# A helical minibinder on a DUF3644 domain

The surface we followed belongs to a DUF3644 domain-containing protein from Acetobacter. The binder covered a mostly helical face, where aliphatic and aromatic side chains lay among charged and polar ones. A model that predicts structures supplied every complex and binding outcome here; none was measured.

Target sequence: MTSNAMTNMRLSIGDLTNRPNRAVVQIYTAIELVLKARLFEEHWSLVVAKNPDKDKFDAGDFVSVAFDEACKRLDIVVKDPVPSNAKMSFDALRKIRNKIVHFYTEDMIGDPQVVNNTREVLKEAWNHLHGVIDVTWSKHFHLFKIEIERIESNSMFKR

Starting binder: LLYFLLAMVSSRFQKVLKKFIKAAKSGDEDGVEEIKEEVENGDFTDEEKATFLIFLIIFLSKQ

Structure prediction before any mutation:
Amino acid sequence: MTSNAMTNMRLSIGDLTNRPNRAVVQIYTAIELVLKARLFEEHWSLVVAKNPDKDKFDAGDFVSVAFDEACKRLDIVVKDPVPSNAKMSFDALRKIRNKIVHFYTEDMIGDPQVVNNTREVLKEAWNHLHGVIDVTWSKHFHLFKIEIERIESNSMFKR
Amino acid sequence: LLYFLLAMVSSRFQKVLKKFIKAAKSGDEDGVEEIKEEVENGDFTDEEKATFLIFLIIFLSKQ
């Protein structure tokens, strides 16, 4: 019996697509956080849209880079870009999220063609997000996993 | 990387993440599923739910 409990616990996109509008917001937010985390790995100022100030950053008093700027900085400053096919899928999801956040209407939820298209975009973006974490930036996320596993009950989980 | 992600979540949610990591490390399948439901149904922010998704990928993914 090789059904690994960990493999079965991996987030199946099927569970998320039961509520596609919620999944769009959650997965897109995860994509943005992953991009910003990669920028932060290089330097905190790369996460800041304009006029980086360390004291304000530490206080949370800053505007973070938007998706397009984050991708640009990863490409031309960090030289470790989001792969183009992943970026295309993330951008498609971003457009759907922008409609939901701006208009948030039951009409989007109820139209079967819109729902099916949303599920397809979700599947592609989710697969590409896995690829970014597991392949493109595997070193960074593997080191993160090792670090947090070494640190048990300590102050790193405090606010 | 760790500090950035933890800054996105409340101290209450950090306790949820700590429970998740412990369950994932010990292979506690039922515990992981219970935590997934707590996050999905809970009144947590979008950033908190997204952070949990990232942790799921990292800790349940094969490297």

The binder had 63 residues in four helices. Helix 1 lay against target residues including Ala37, Phe40 and Phe144, while helix 4 ran past the target's Gln26, Ala30, Trp126 and Ile148. Each trial began from the best design so far, the parent, and its mutations were carried forward only if the calculation favored them.

## Helix 2 and the helix 4 face

Trial 1 made S11D in helix 2, where the serine only grazed target Arg159. The mutation was predicted to be tolerated. Aspartate formed no lasting contact, so an opposite charge nearby had not been enough to produce a salt bridge.

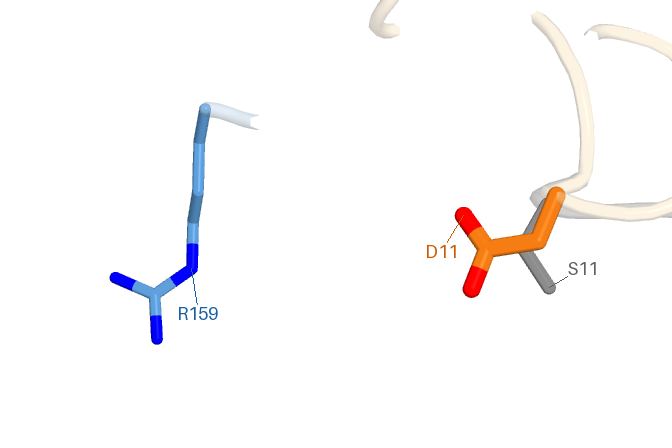
S11D near target Arg159, with the old side chain in gray, the new one in orange and the target in blue. Throughout, dashed lines are the polar contacts of just the one model drawn; the description keeps to bonds found in a majority of the models.

Trial 2, L53V, shortened a helix 4 leucine that rested against target Leu16, Gln26 and Ile27. The calculation was indifferent. Valine kept the latter two partners and added target Ala30 and Trp126, apparently trading one set of contacts for a comparable one.

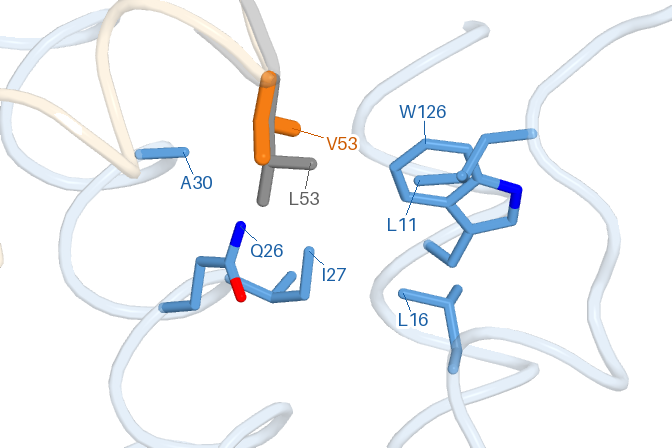
L53V among target Leu16, Gln26, Ile27, Ala30 and Trp126.

Trial 3 combined L1E, E47T and I57V. The binder's Leu1 had lain against target Ala37, Glu41, His140 and Phe141. In helix 4, Glu47 had brushed target Thr29 and Leu33, and Ile57 had met target Trp126, Leu129, His130 and Ile133. The set was predicted to be tolerated. Glu1 had only a backbone hydrogen bond to target Glu41, Thr47 settled against target Leu33, and Val57 lost target Leu129. Gains and losses may have balanced.

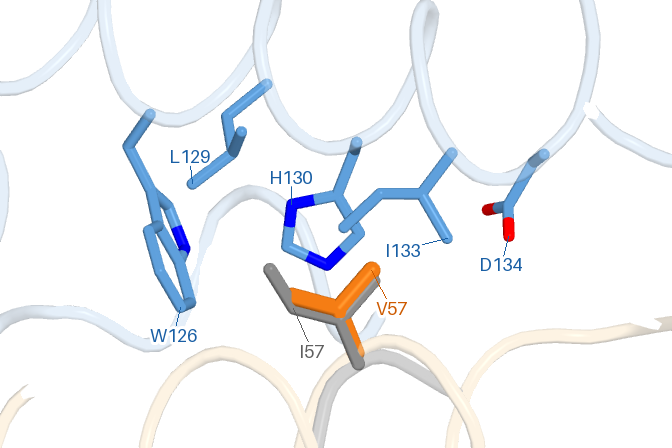
I57V beside target Trp126, Leu129, His130 and Ile133.

Trial 4 returned to helix 2 with K18R, at a lysine in light contact with target Glu152 and Phe157. The variant was neither favored nor disfavored. Arginine lay against that phenylalanine and hydrogen-bonded to its backbone, but these added contacts brought no predicted advantage.

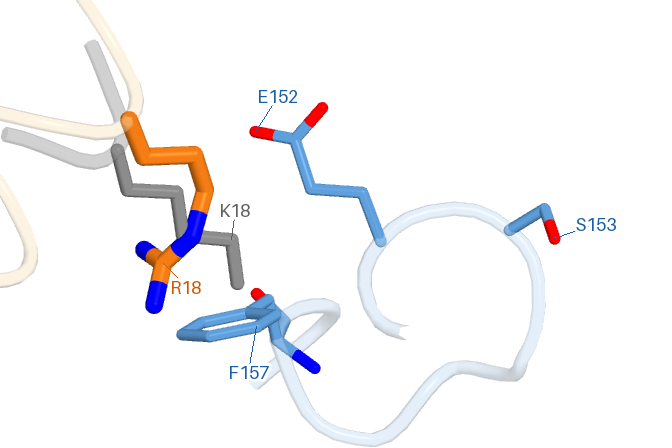
K18R near target Glu152 and Phe157.

## The binder's termini

Trial 5 made L1M alone, replacing the leucine that sat against target Ala37, Glu41, His140 and Phe141. This was predicted to be advantageous, and the variant became the parent. Methionine exchanged target His140 for Phe144 and kept the other partners. Its longer, flexible side chain probably fitted better against the two phenylalanines.

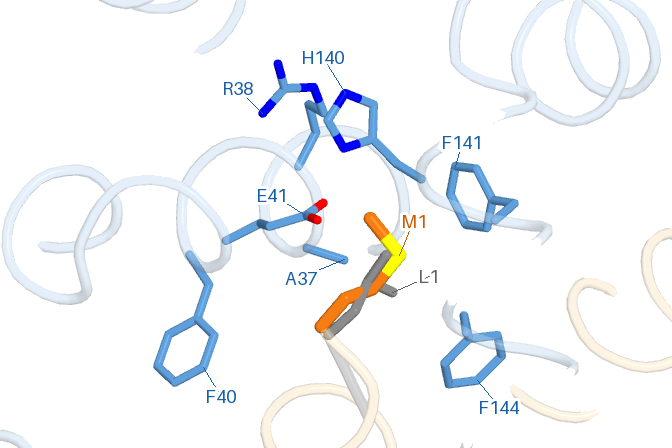
L1M among target Ala37, Glu41, His140, Phe141 and Phe144.

Trial 6, Q63N, shortened the C-terminal glutamine, which had no stable partner on the target. The prediction was essentially unchanged. Asparagine only skimmed target Met6, suggesting that this end contributed little.

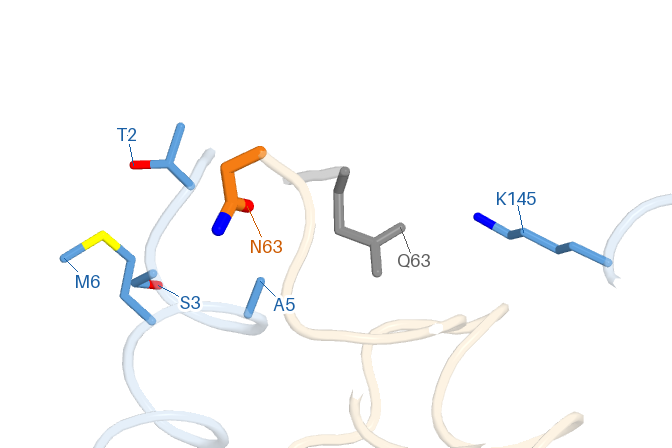
Q63N near target Ala5 and Met6.

## Helices 1 and 4 and their flanks

Trial 7 brought together A24M, E29Y and L53A. Ala24 in helix 2 had grazed target Met6, Glu29 in helix 3 had leaned on target Met9, and binder Leu53 in this parent touched target Gln26, Ile27 and Trp126. The combination was predicted to be tolerated. Met24 and Tyr29 held no steady contacts, and Ala53 made only faint ones. A large side chain at 53 seemed dispensable, although a new backbone hydrogen bond between binder Lys49 and target Gln26 may have compensated.

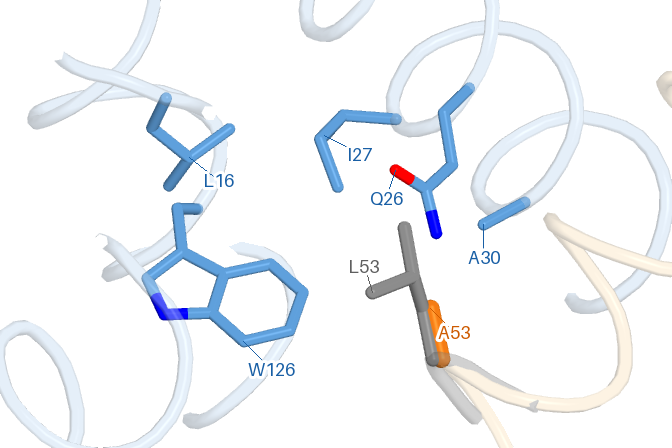
L53A facing target Gln26, Ile27, Ala30 and Trp126.

Trial 8, Y3F, removed the hydroxyl from a helix 1 tyrosine lying against target Phe40. The calculation showed no preference. Phenylalanine kept the contact, which presumably depended on the ring.

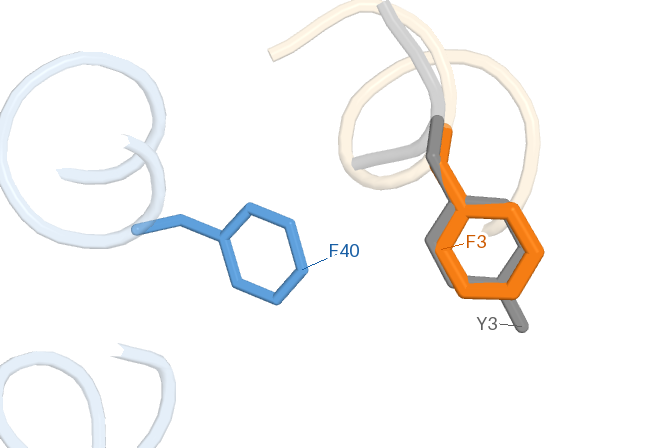
Y3F beside target Phe40.

Trial 9 made L2E, K22L and E40D. Leu2 in helix 1 had nestled against target Phe144, Glu147 and Ile148, while Lys22 in helix 2 and Glu40 in helix 3 had just reached target Glu152 and Leu16, respectively. The set was predicted to be severely damaging. The binder shifted, with Glu2 forming a salt bridge to target Arg150, Asp40 making a backbone hydrogen bond to target Arg22, and Leu22 finding no partner. Putting a charge on a hydrophobic patch was a plausible cause, though L2E was never tested alone.

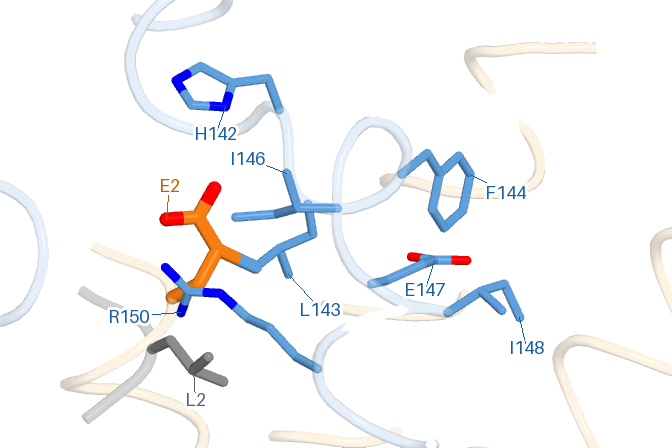
L2E with target Phe144, Glu147, Ile148 and Arg150.

Trial 10 introduced L56Y at a helix 4 leucine that lacked a persistent contact in this parent. It was predicted to be tolerated. Tyrosine reached target Trp126, a new aromatic contact that did not translate into a computed gain.

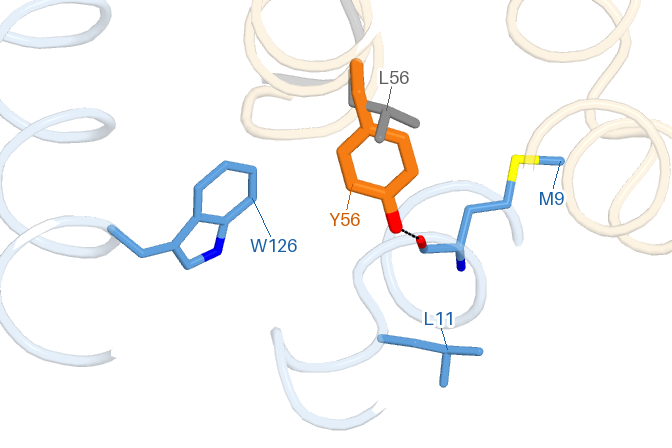
L56Y near target Met9, Leu11 and Trp126.

Trial 11 combined L5Y, A50L and L53N. Leu5 in helix 1 had touched target Ala37 and Phe144. In helix 4, Ala50 had sat against target Thr29 and Ala30, and Leu53 against target Gln26, Ile27 and Trp126. The calculation strongly disfavored this variant. The binder docked differently, with Tyr5 on target Leu143, Leu50 on target Ala37 and Phe40, and Asn53 on target Leu33. Extra bulk at 5 or 50 may have prevented the original fit, or polarity at 53 may have been costly.

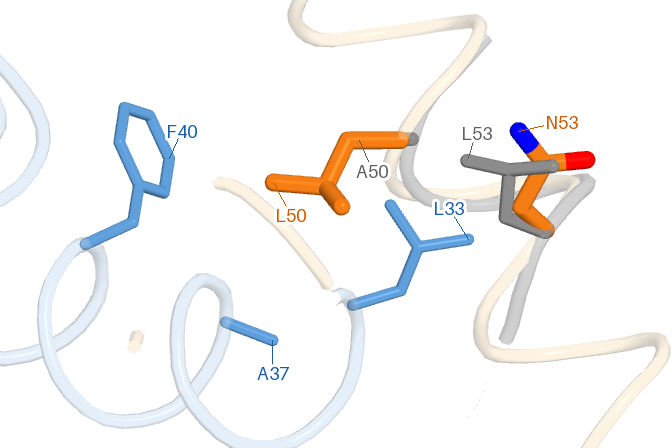
A50L and L53N near target Leu33, Ala37 and Phe40, with the old binder laid onto the new pose.

## Along the target's C-terminal stretch

Trial 12, K18L, replaced the helix 2 lysine, which in this parent rested on target Phe157. The result was computed to be neutral. Leucine kept that contact, suggesting that the positive charge was unnecessary.

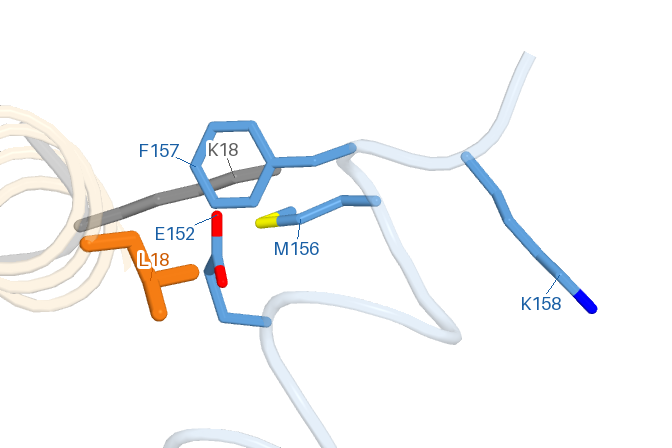
K18L near target Glu152, Met156 and Phe157.

Trial 13 made K18F, K25Q and I58Q. In helix 2, Lys18 had touched target Phe157 and Lys25 had formed a salt bridge with target Glu152. Ile58 in helix 4 had lain against target Phe141, Phe144 and Lys145. Together the mutations were predicted to be tolerated. The binder moved, bringing Phe18 onto target Ile151, and both glutamines hydrogen-bonded to the target backbone, Gln25 at Phe144 and Gln58 at Phe141 and Leu143. Those bonds perhaps offset the lost salt bridge and reduced packing at the binder's N-terminus.

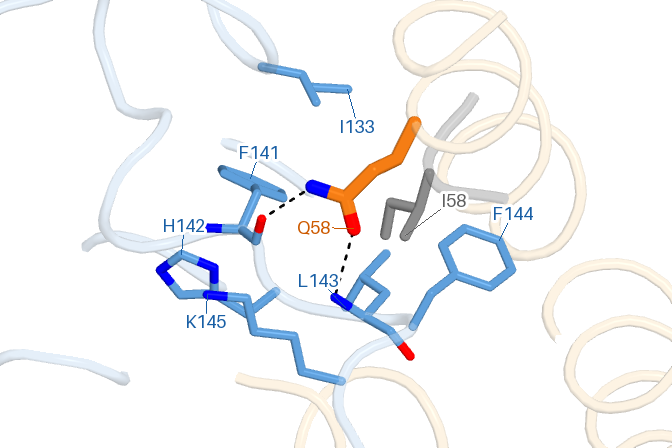
I58Q among target Phe141, Leu143, Phe144 and Lys145.

Trial 14 joined L6H, K25M and Q63N. Of the original binder residues, only Lys25 had a steady partner, target Glu152. The calculation placed the variant level with the parent. His6 and Asn63 made no lasting contacts, while Met25 lay along target Glu149 and Glu152, so packing may have substituted for the charge pair.

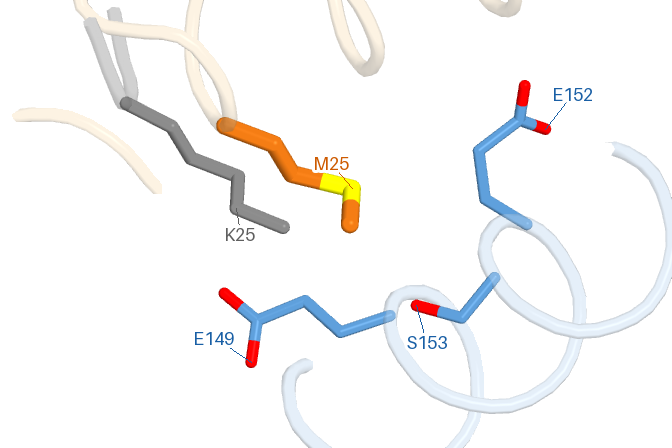
K25M beside target Glu149 and Glu152.

Trial 15 made L2M, K25D and I54R. Binder Leu2 had touched target Phe144, Glu147 and Ile148, Lys25 had paired with target Glu152, and Ile54 in helix 4 had fitted against target Ala30, Leu33 and Val34. The set was predicted to be highly damaging. The binder could not be placed reliably, leaving no new contacts to interpret. Arginine on a nonpolar patch was a likely cause, and repulsion between binder Asp25 and target Glu152 could also have contributed.

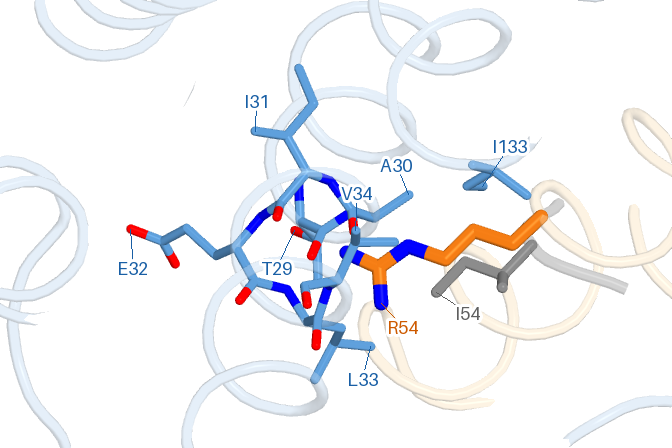
I54R near target Ala30, Leu33 and Val34, with the variant laid onto the parent's pose.

## Helix 3 and its neighbors

Trial 16 combined Y3D, E40F and T51F. The binder's Tyr3 had rested on target Phe40, while its Glu40 and Thr51 had brushed target Leu16 and Leu33, respectively. The variant was disfavored by the calculation. Asp3 only grazed target Met156, and the binder's new Phe40 scarcely reached target Ser12 and Gln26. Binder Phe51 met target Phe144, which binder Phe55 lost. Removing the ring at 3 or crowding helix 4 could explain the decline.

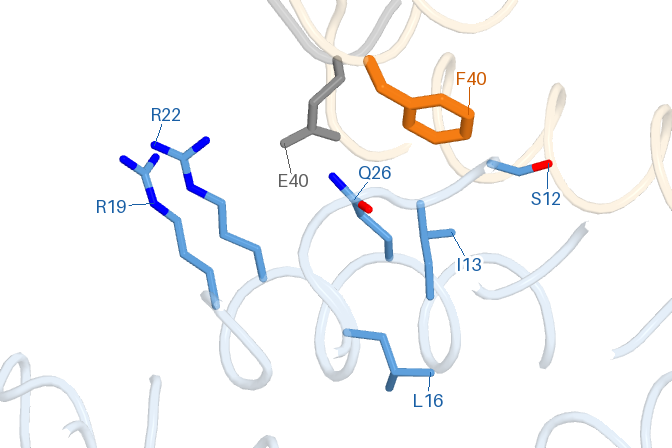
E40F near target Ser12, Leu16 and Gln26.

Trial 17, E29D, shortened the helix 3 glutamate that leaned on target Met9. It was predicted to be tolerated. Aspartate formed a salt bridge with target Arg10, but such a pair on a loop may gain little when water competes for both charges.

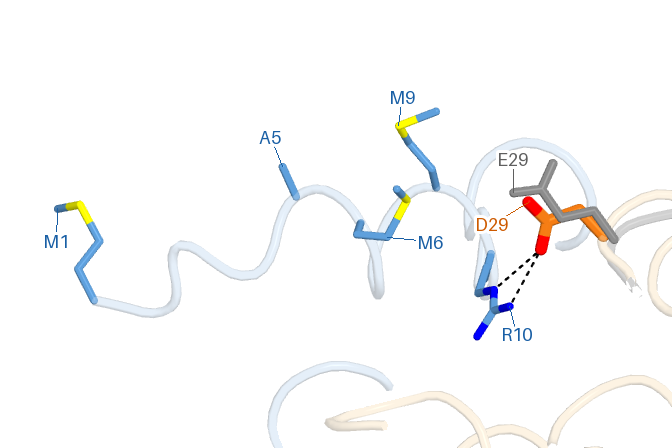
E29D beside target Met9 and Arg10.

Trial 18 made K18W, A50G and I58V. The binder's Lys18 had touched target Phe157, its Ala50 target Thr29 and Ala30, and its Ile58 target Phe141, Phe144 and Lys145. The calculation favored the combination, which became the parent. Trp18 spread across target Ile148, Ile151 and Glu152, Gly50 made only glancing contacts, and Val58 kept the isoleucine's partners. Binder Leu53 also gained target Ala30. The broad indole may have added useful packing, or the smaller residues may have let helix 4 settle, but no mutation was isolated.

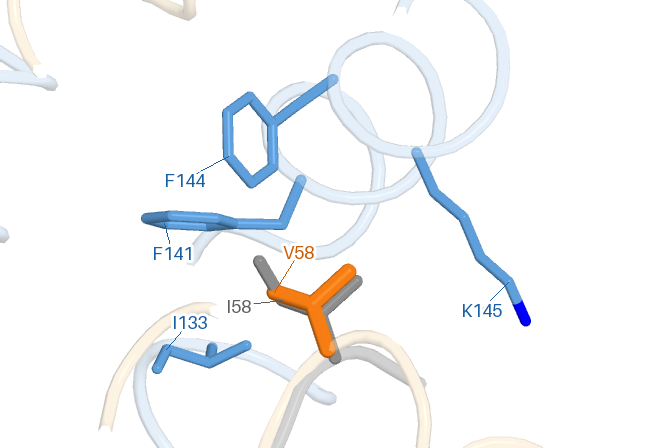
I58V among target Ile133, Phe141, Phe144 and Lys145.

## The whole interface

The best design came from trial 18 and carried L1M, K18W, A50G and I58V. It was favored over the starting binder, and its interface was predicted with confidence.

Final binder: MLYFLLAMVSSRFQKVLWKFIKAAKSGDEDGVEEIKEEVENGDFTDEEKGTFLIFLIVFLSKQ

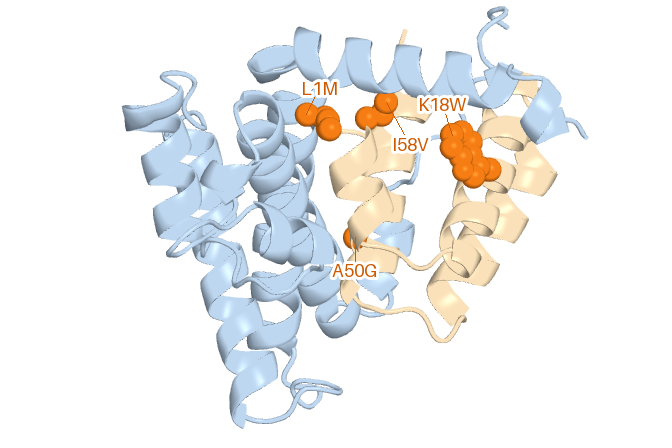
The final complex, with the target in pale blue, the binder in pale orange and side chains that differ from the start as orange spheres.

What did this target want from a binder? The predictions favored a hydrophobic face built from the N-terminus and helices 1 and 4. Methionine was preferred to leucine at position 1, beside target Phe141 and Phe144. Binder Leu2 and Leu5 extended that patch, and aromatic rings at 3 and 4 met target Phe40. In helix 4, aliphatic residues at 54 and 57 covered the target around Leu33 and Trp126, while binder Phe55, Val58 and Phe59 covered the stretch from target Phe141 to Glu149. Several of these positions were never varied alone, so their roles rested mainly on modelled contacts.

The predictions also favored tryptophan at 18 together with glycine at 50 and valine at 58. Position 53 accepted smaller nonpolar residues, and extra polar contacts at the rim brought no clear benefit. The changes to avoid, each seen only within a disfavored combination, were charges at binder positions 2, 3 and 54 and added bulk at 5, 50 and 51.